Researcher: The target is an ester cyclase from the Terrabacteria group: MEAENAHDFERCIAMFAHPRYEIIATGEVWDGHSGVNALLQENKKGFPDFRFHPESFHHSAEAVIVEGRFTGTHSGNWRGLPPTGRKVDFRLIIVFQFEGEQMVCERTYFDIGTPLRQLGVARDPNSRVGKLATAFNHPVVVGRAMIRSALNR

The starting design is a 92-residue minibinder: GPRSPAVRRLRRLADRVDLADPEAAFALLDAIQAVAAHDPDLTADDIEELIRIVRELERRAEEAAARGGRPVPQRVPVALFYLEMMLEDKRS

Predicted starting complex, target first:
Amino acid sequence: MEAENAHDFERCIAMFAHPRYEIIATGEVWDGHSGVNALLQENKKGFPDFRFHPESFHHSAEAVIVEGRFTGTHSGNWRGLPPTGRKVDFRLIIVFQFEGEQMVCERTYFDIGTPLRQLGVARDPNSRVGKLATAFNHPVVVGRAMIRSALNR
Amino acid sequence: GPRSPAVRRLRRLADRVDLADPEAAFALLDAIQAVAAHDPDLTADDIEELIRIVRELERRAEEAAARGGRPVPQRVPVALFYLEMMLEDKRS
Repeated sequence: MEAENAHDFERCIAMFAHPRYEIIATGEVWDGHSGVNALLQENKKGFPDFRFHPESFHHSAEAVIVEGRFTGTHSGNWRGLPPTGRKVDFRLIIVFQFEGEQMVCERTYFDIGTPLRQLGVARDPNSRVGKLATAFNHPVVVGRAMIRSALNR
Repeated sequence: GPRSPAVRRLRRLADRVDLADPEAAFALLDAIQAVAAHDPDLTADDIEELIRIVRELERRAEEAAARGGRPVPQRVPVALFYLEMMLEDKRS
């Protein structure tokens, strides 16, 4: 889990020979150590207390499915959004996919609208909210775009 | 303090589980994680015991595979990851 517990990034990545995170809400795929690490570090920067709270587990031959909640306080800069002091608390499902005994993918499912409403971000997908929704679900790509935009100002 | 009754039950189930039955093994992992996630009164010692149970299941599955038996996937990396995080939380 990417920002599942802010203090465990190295342990999360170590569960994979080749890290791969899929964010279903946006179709995002983060492949490789650098992509996944950038995702985790950006979330840690914006939400230093970011924490996953597992609630139920479903183990199978192909996957482990974990239901739970993410919580955090927006107390740092996150994808170009200065700290708002607002809290997020939203439900998600995480699927850990296996081939044999090797973990090959972490895939997340959640309602992107929930954390965006909690942060007070607007609801129009063609507005700044649409750009921030993309940033939340495509942190490496959007992080690079926001840096380029800031440099062109 | 005294060992949680739920953890003692899980130990007994683990000692008896048929690792050739993957559904039974998966259900046991589900139950272990559910107890860890939902019982706020578990001590660090209780969580350490849950970790020992899971590692012993892993070892038994590896030994069976080494003897030429059919390996049963145990999916323990996810279970251990969350149990270790919960243990660290109890100690912090």

How does it sit?

Modeller: All structures and binding outcomes here are computational estimates, not measurements. On binder helix 2, Phe26, Leu29 and Asp30 gather around target His59, while Gln33 meets target Phe57. On helix 4, Val78 and Tyr82 cover a hydrophobic strand surface including target Phe96, and Phe81 and Met85 lean on a target helix at Asp8. Binder Arg75 hydrogen-bonds to the backbone around target Ala61, and binder Asp89 forms a salt bridge with target Arg51.

Researcher: Any binding benefit from V78F with E88D?

Modeller: None, the pair is a predicted liability. Binder Phe78 keeps valine's contacts and also reaches target Phe57 and Val66, but the shorter Asp88 loses the salt bridge to target Arg11. Either crowding or the lost bridge could be responsible. The starting design remains the incumbent.

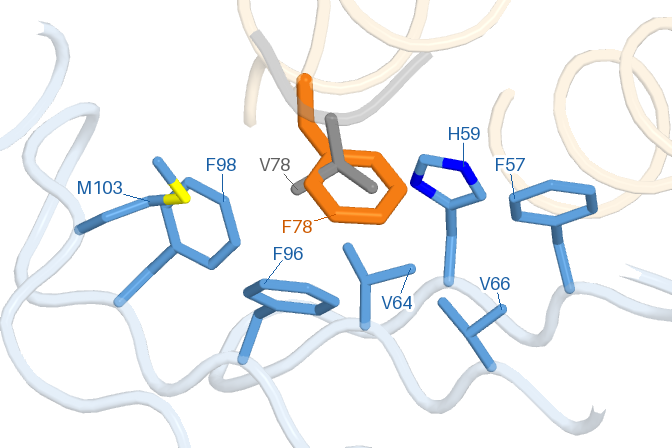
V78F near target Phe57, Val64 and Phe96, with the old side chain gray, the new one orange and target residues blue. Here and below, any dashes link polar atoms that lie close in one sampled model; the discussion ignores those that don't recur across predictions.

Researcher: How would you classify L29Y with E58R: enhancing, neutral or detrimental?

Modeller: Enhancing, by prediction, so this candidate becomes the incumbent. Binder Tyr29 spans target Phe57 and His59, where leucine met only the histidine. Binder position 58, previously without a steady contact, now puts a positive charge near target Arg11, which hardly looks helpful. Aromatic packing may explain the gain, but the whole pose shifts and neither edit is isolated.

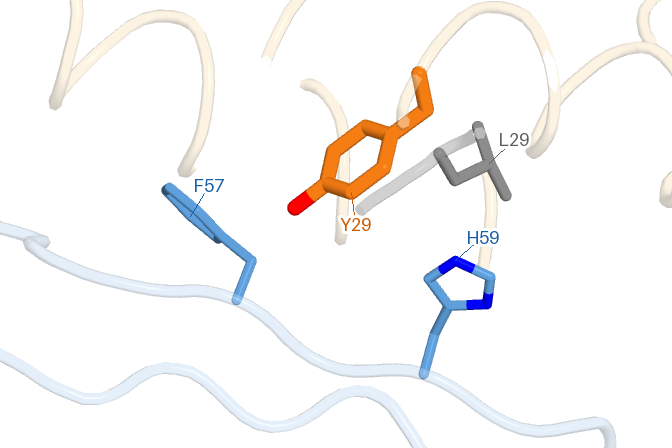
L29Y beside target Phe57 and His59.

Researcher: Do R75V and M85Y give better affinity than the incumbent has?

Modeller: No, far poorer predicted affinity. Binder Arg75 lay against target Ala61 and Phe98, and Met85 against target Phe9, Phe52 and Pro54. The candidate cannot be placed reliably, so lost reach at 75 and excess bulk at 85 are only possibilities.

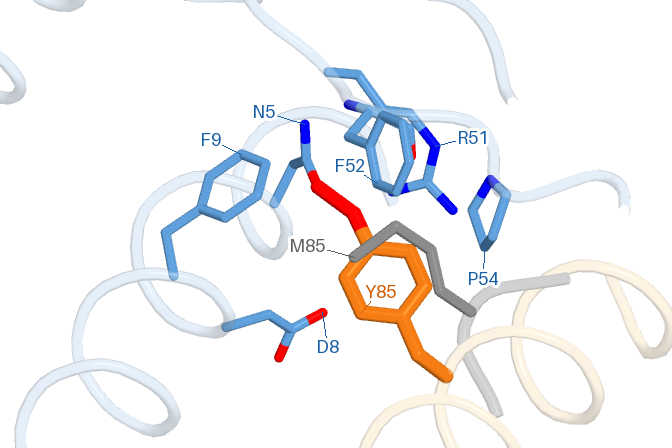
M85Y with target Phe9, Phe52 and Pro54.

Researcher: Do F26Y and R75Y strengthen the binder's hold?

Modeller: No, modelled binding gets much weaker. In the incumbent, Phe26 touches target His59 and Arg75 bonds to the backbone of target Ala61. No dependable arrangement emerges with the tyrosines, so their contacts cannot be read.

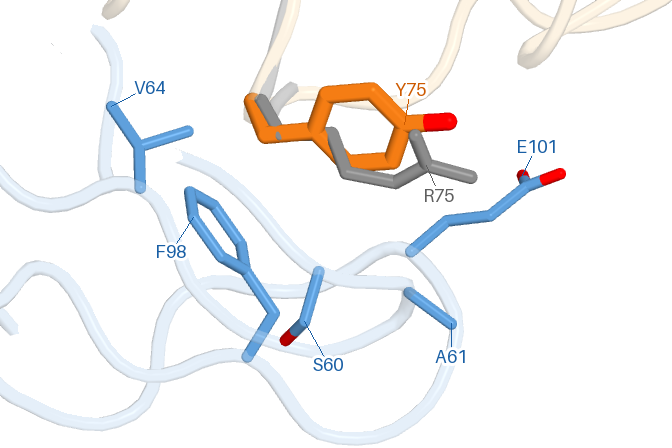
R75Y with target Ala61, Phe98 and Glu101.

Researcher: Verdict on F26L with F81Y?

Modeller: Detrimental to predicted binding. Binder Leu26 still touches target His59. Binder Tyr81 trades target Phe9 for Cys12 and hydrogen-bonds to the backbone of target Asp8, while binder Met85 also loses target Phe9. A new hydrogen bond need not make a better interface.

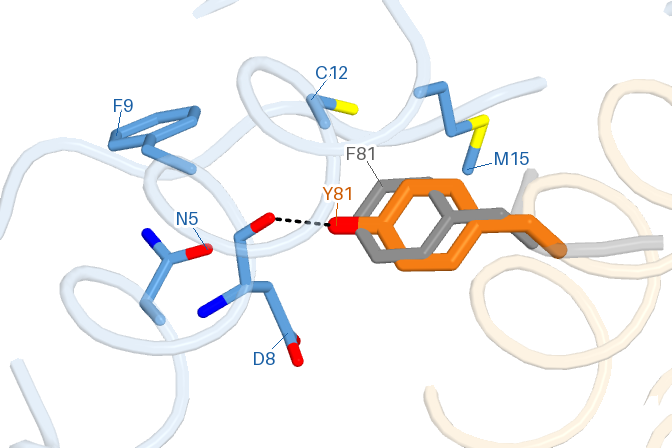
F81Y near target Asp8, Phe9 and Cys12.

Researcher: Any benefit from R58F with M85L?

Modeller: No benefit and no harm is predicted, so the incumbent stays. Binder Phe58 replaces the like-charge encounter with packing against target Arg11 and Met15. Binder Leu85 keeps target Phe9 and Pro54 but swaps Phe52 for Ala6. The edits may each be tolerated, or may cancel.

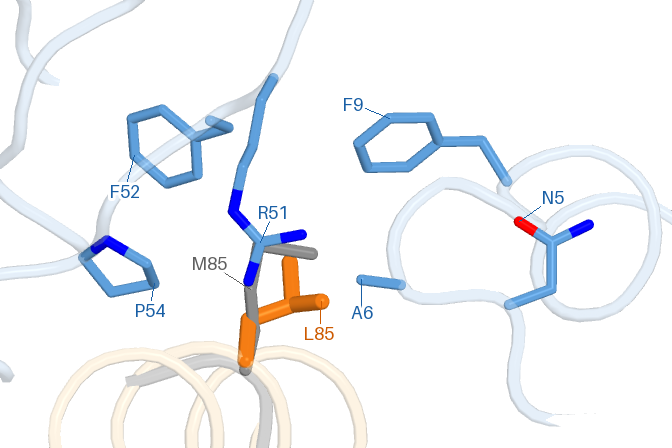
M85L among target Ala6, Phe9 and Pro54.

Researcher: Is V78W enhancing, neutral or detrimental?

Modeller: Strongly detrimental to computed affinity. Binder Val78 nestled among target Phe16, Phe96 and Phe98. Tryptophan leaves target Phe16 and reaches Cys12 and Met103, but binder Pro73 loses its packing, and Gln74 its backbone hydrogen bond, with target Glu101. The large ring probably pushes its neighbours out of place.

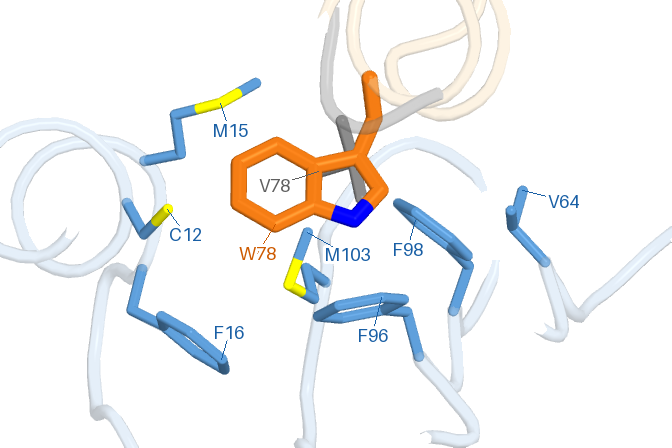
V78W among target Cys12, Phe96, Phe98 and Met103.

Researcher: Do R75E and F81Y improve on the incumbent's affinity?

Modeller: No, expected affinity is far poorer. There is no trustworthy pose to inspect. Glutamate reverses the charge at binder position 75 and might be repelled by target Glu101, but Tyr81 also featured in an earlier losing candidate, so the blame is uncertain.

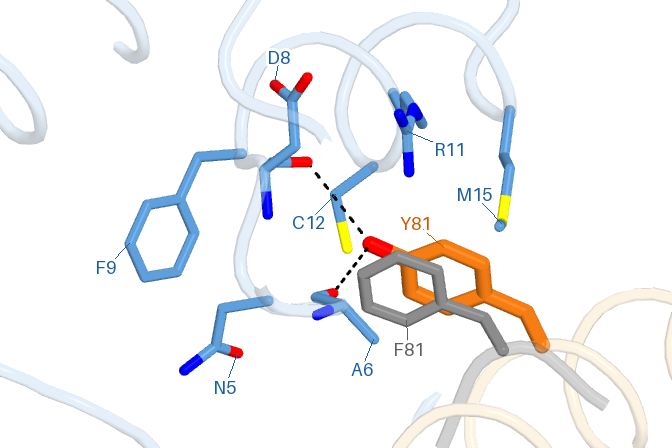
F81Y with target Asp8, Phe9 and Arg11.

Researcher: Does F81I strengthen the hold?

Modeller: Yes, it strengthens predicted binding and is carried forward. Phenylalanine touched target Asp8 and Phe9; isoleucine touches target Asp8 and Arg11. Binder Gln74 and Val78 gain packing against target Met15, and binder Arg58 against target Arg11. The smaller, branched side chain may let the helices settle together, even though binder Gln33 and Arg75 lose hydrogen bonds.

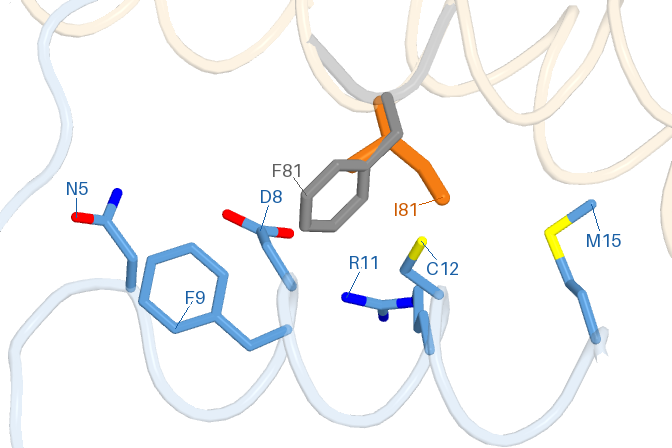
F81I beside target Asp8, Phe9 and Arg11.

Researcher: Verdict on Q33S?

Modeller: Neutral in the prediction, and the incumbent stands. Binder Gln33 rested on target Phe57, which serine only grazes. That packing seems to contribute little.

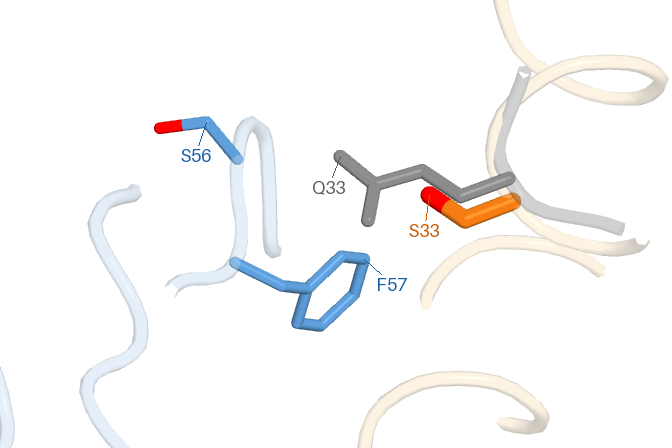
Q33S near target Ser56 and Phe57.

Researcher: Any binding benefit from E62L with P73R?

Modeller: None, they are a large predicted liability. Binder Leu62 gives up glutamate's salt bridge to target Arg11 and touches target Met15. Binder Arg73 adds a bridge to target Glu101, but binder Gln74 loses its backbone bond to that residue. The original bridge, proline's rigidity, or both may matter more than the new charge pair.

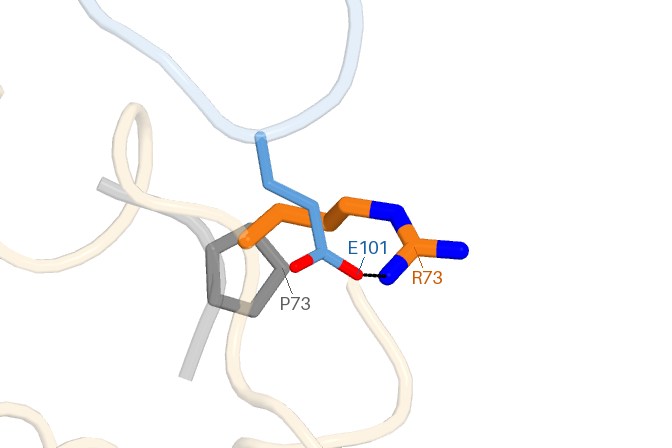
P73R beside target Glu101.

Researcher: How would you classify R75Y with V78Y?

Modeller: Severely detrimental, as modelled. Binder Arg75 paired with target Glu101, and Val78 fitted among target Met15, Phe96, Phe98 and Met103. The candidate finds no convincing placement. Crowding at 78 would match the tryptophan result, though it cannot be separated from losing the arginine.

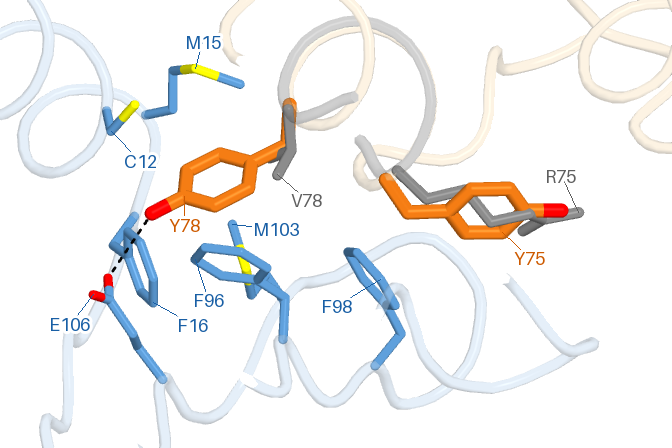
V78Y and R75Y with target Met15, Phe96 and Phe98.

Researcher: Does D15R give better affinity than the incumbent has?

Modeller: No, predicted affinity is about equal, and the edit is not kept. This position on binder helix 1 makes no lasting target contact with either charge.

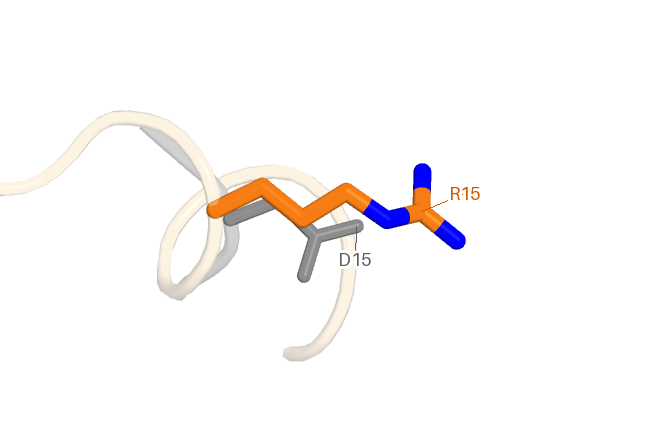
D15R, with no target residue close enough to draw.

Researcher: Do Y29H and Q33S strengthen binding?

Modeller: Yes, computed binding is stronger, making this the incumbent. Binder His29 keeps target Phe57 but lets go of His59, and binder Ser33 only brushes that phenylalanine. Elsewhere, binder Phe26 reaches target Val64, Arg58 forms a salt bridge with target Asp8, and Arg75 regains its bond to target Ala61. Since Q33S alone was neutral, histidine probably drives these adjustments, perhaps with serine's help.

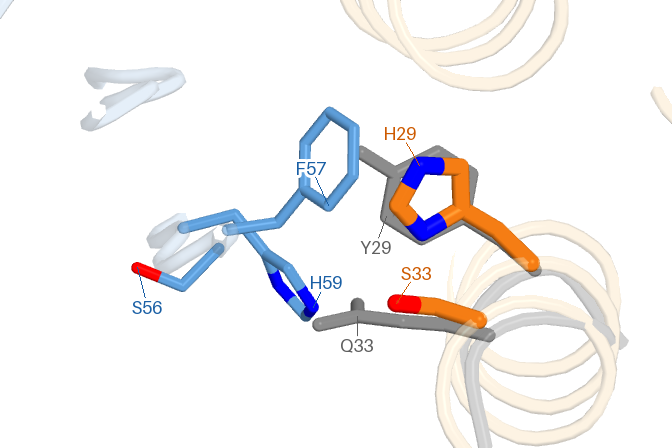
Y29H and Q33S near target Ser56, Phe57 and His59.

Researcher: Verdict on Q74Y with I81G?

Modeller: Detrimental, by prediction. Binder Gln74 hydrogen-bonded to the backbones of target Met15 and Met103; tyrosine lies against both without those bonds. Binder Gly81 loses isoleucine's contact with target Asp8, and glycine also tends to destabilize helices. Either edit could account for the drop.

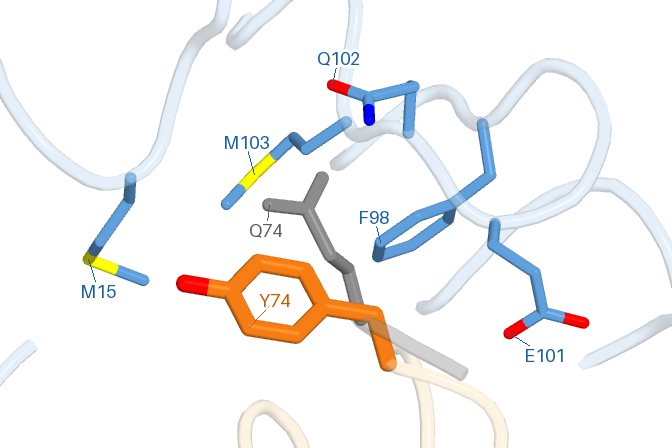
Q74Y among target Met15, Phe98 and Met103.

Researcher: Any benefit from R75M with V78Y?

Modeller: None, the predicted cost is large. Binder Met75 spreads over the target from Ala61 to Val64 but loses arginine's hydrogen bond. Binder Tyr78 adds target Cys12 to valine's contacts, while binder Asp30 stops packing against target His59. Broader contact at the edited positions does not ensure a better fit.

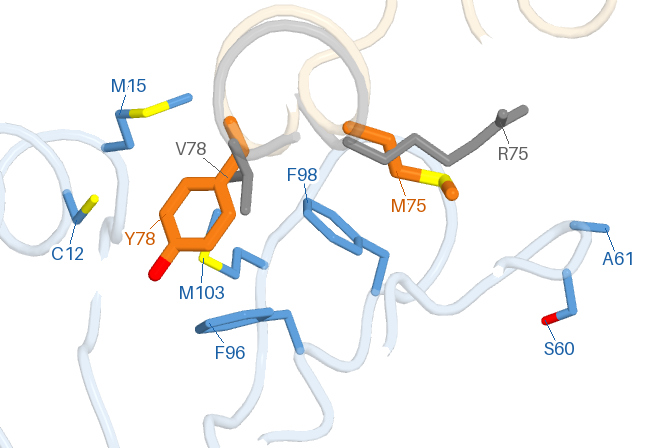
V78Y and R75M with target Cys12, Ala61 and Phe98.

Researcher: And R75M alone: enhancing, neutral or detrimental?

Modeller: Detrimental to modelled affinity. Methionine keeps target Ala61 and Phe98 and adds Val64, but lacks arginine's charge and hydrogen-bond donors, which probably matter here. The loss is milder than with V78Y included, again suggesting limited room at binder position 78.

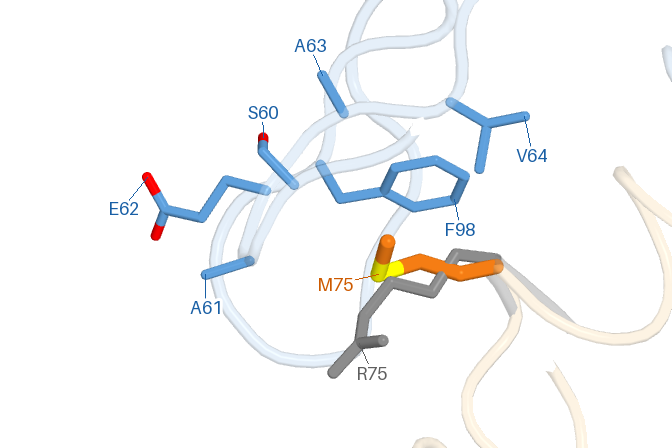
R75M beside target Ala61, Val64 and Phe98.

Researcher: Do F26D and D89S give better affinity than the incumbent has?

Modeller: No, poorer predicted affinity. Binder Asp26 keeps target His59 but loses Val64. Binder Ser89 retains a hydrogen bond to target His53 but forfeits the salt bridge to target Arg51. The bridge from binder Arg58 to target Asp8 also goes, so there are several plausible causes.

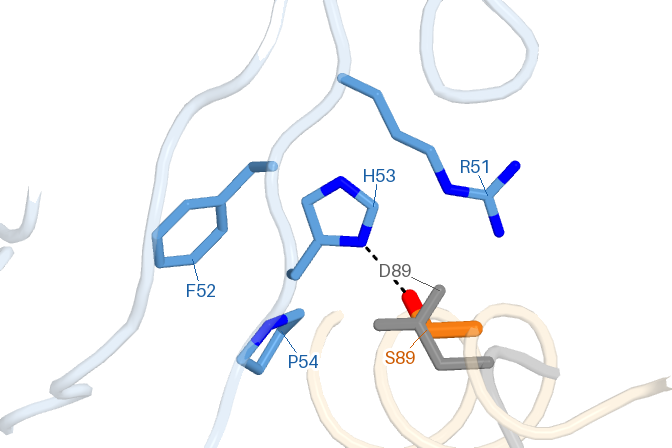
D89S near target Arg51 and His53.

Researcher: Which design is best overall?

Modeller: The one carrying L29H, Q33S, E58R and F81I relative to the start. It is predicted to bind far better than the starting design, with a confidently modelled interface: GPRSPAVRRLRRLADRVDLADPEAAFALHDAISAVAAHDPDLTADDIEELIRIVRELRRRAEEAAARGGRPVPQRVPVALIYLEMMLEDKRS

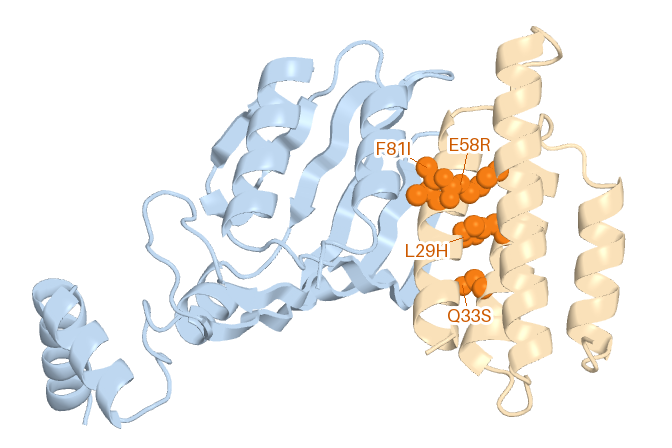
The final complex, with the target pale blue, the binder pale orange and side chains that differ from the start as orange spheres.

Researcher: What does this target want from a binder?

Modeller: The predictions favor a closely fitted helix 4. Binder position 78 suits a small hydrophobic residue, valine, among target Met15, Phe96, Phe98 and Met103, and position 81 does better with isoleucine than phenylalanine. Binder Tyr82 covers target Phe52, Phe57 and Phe96, though no edit tests it. At binder position 85, methionine fits and leucine may be tolerated.

Around that core, they favor polar side chains, with arginine at binder position 75 the best supported. Binder Gln74 bonds to the target backbone, while binder Glu62, Asp89 and Arg58 pair with target Arg11, Arg51 and Asp8, respectively. The evidence for those comes only from combined edits, and Arg58 appears replaceable. On helix 2, they favor Phe26 against target His59 and Val64, and His29 against target Phe57, with serine sufficient at 33.

They argue against aromatic bulk at binder position 78 and against replacing Arg75. Less certainly, they discourage glycine at 81, disturbing binder Pro73 and Gln74, and giving up the acidic side chains at 62 and 89.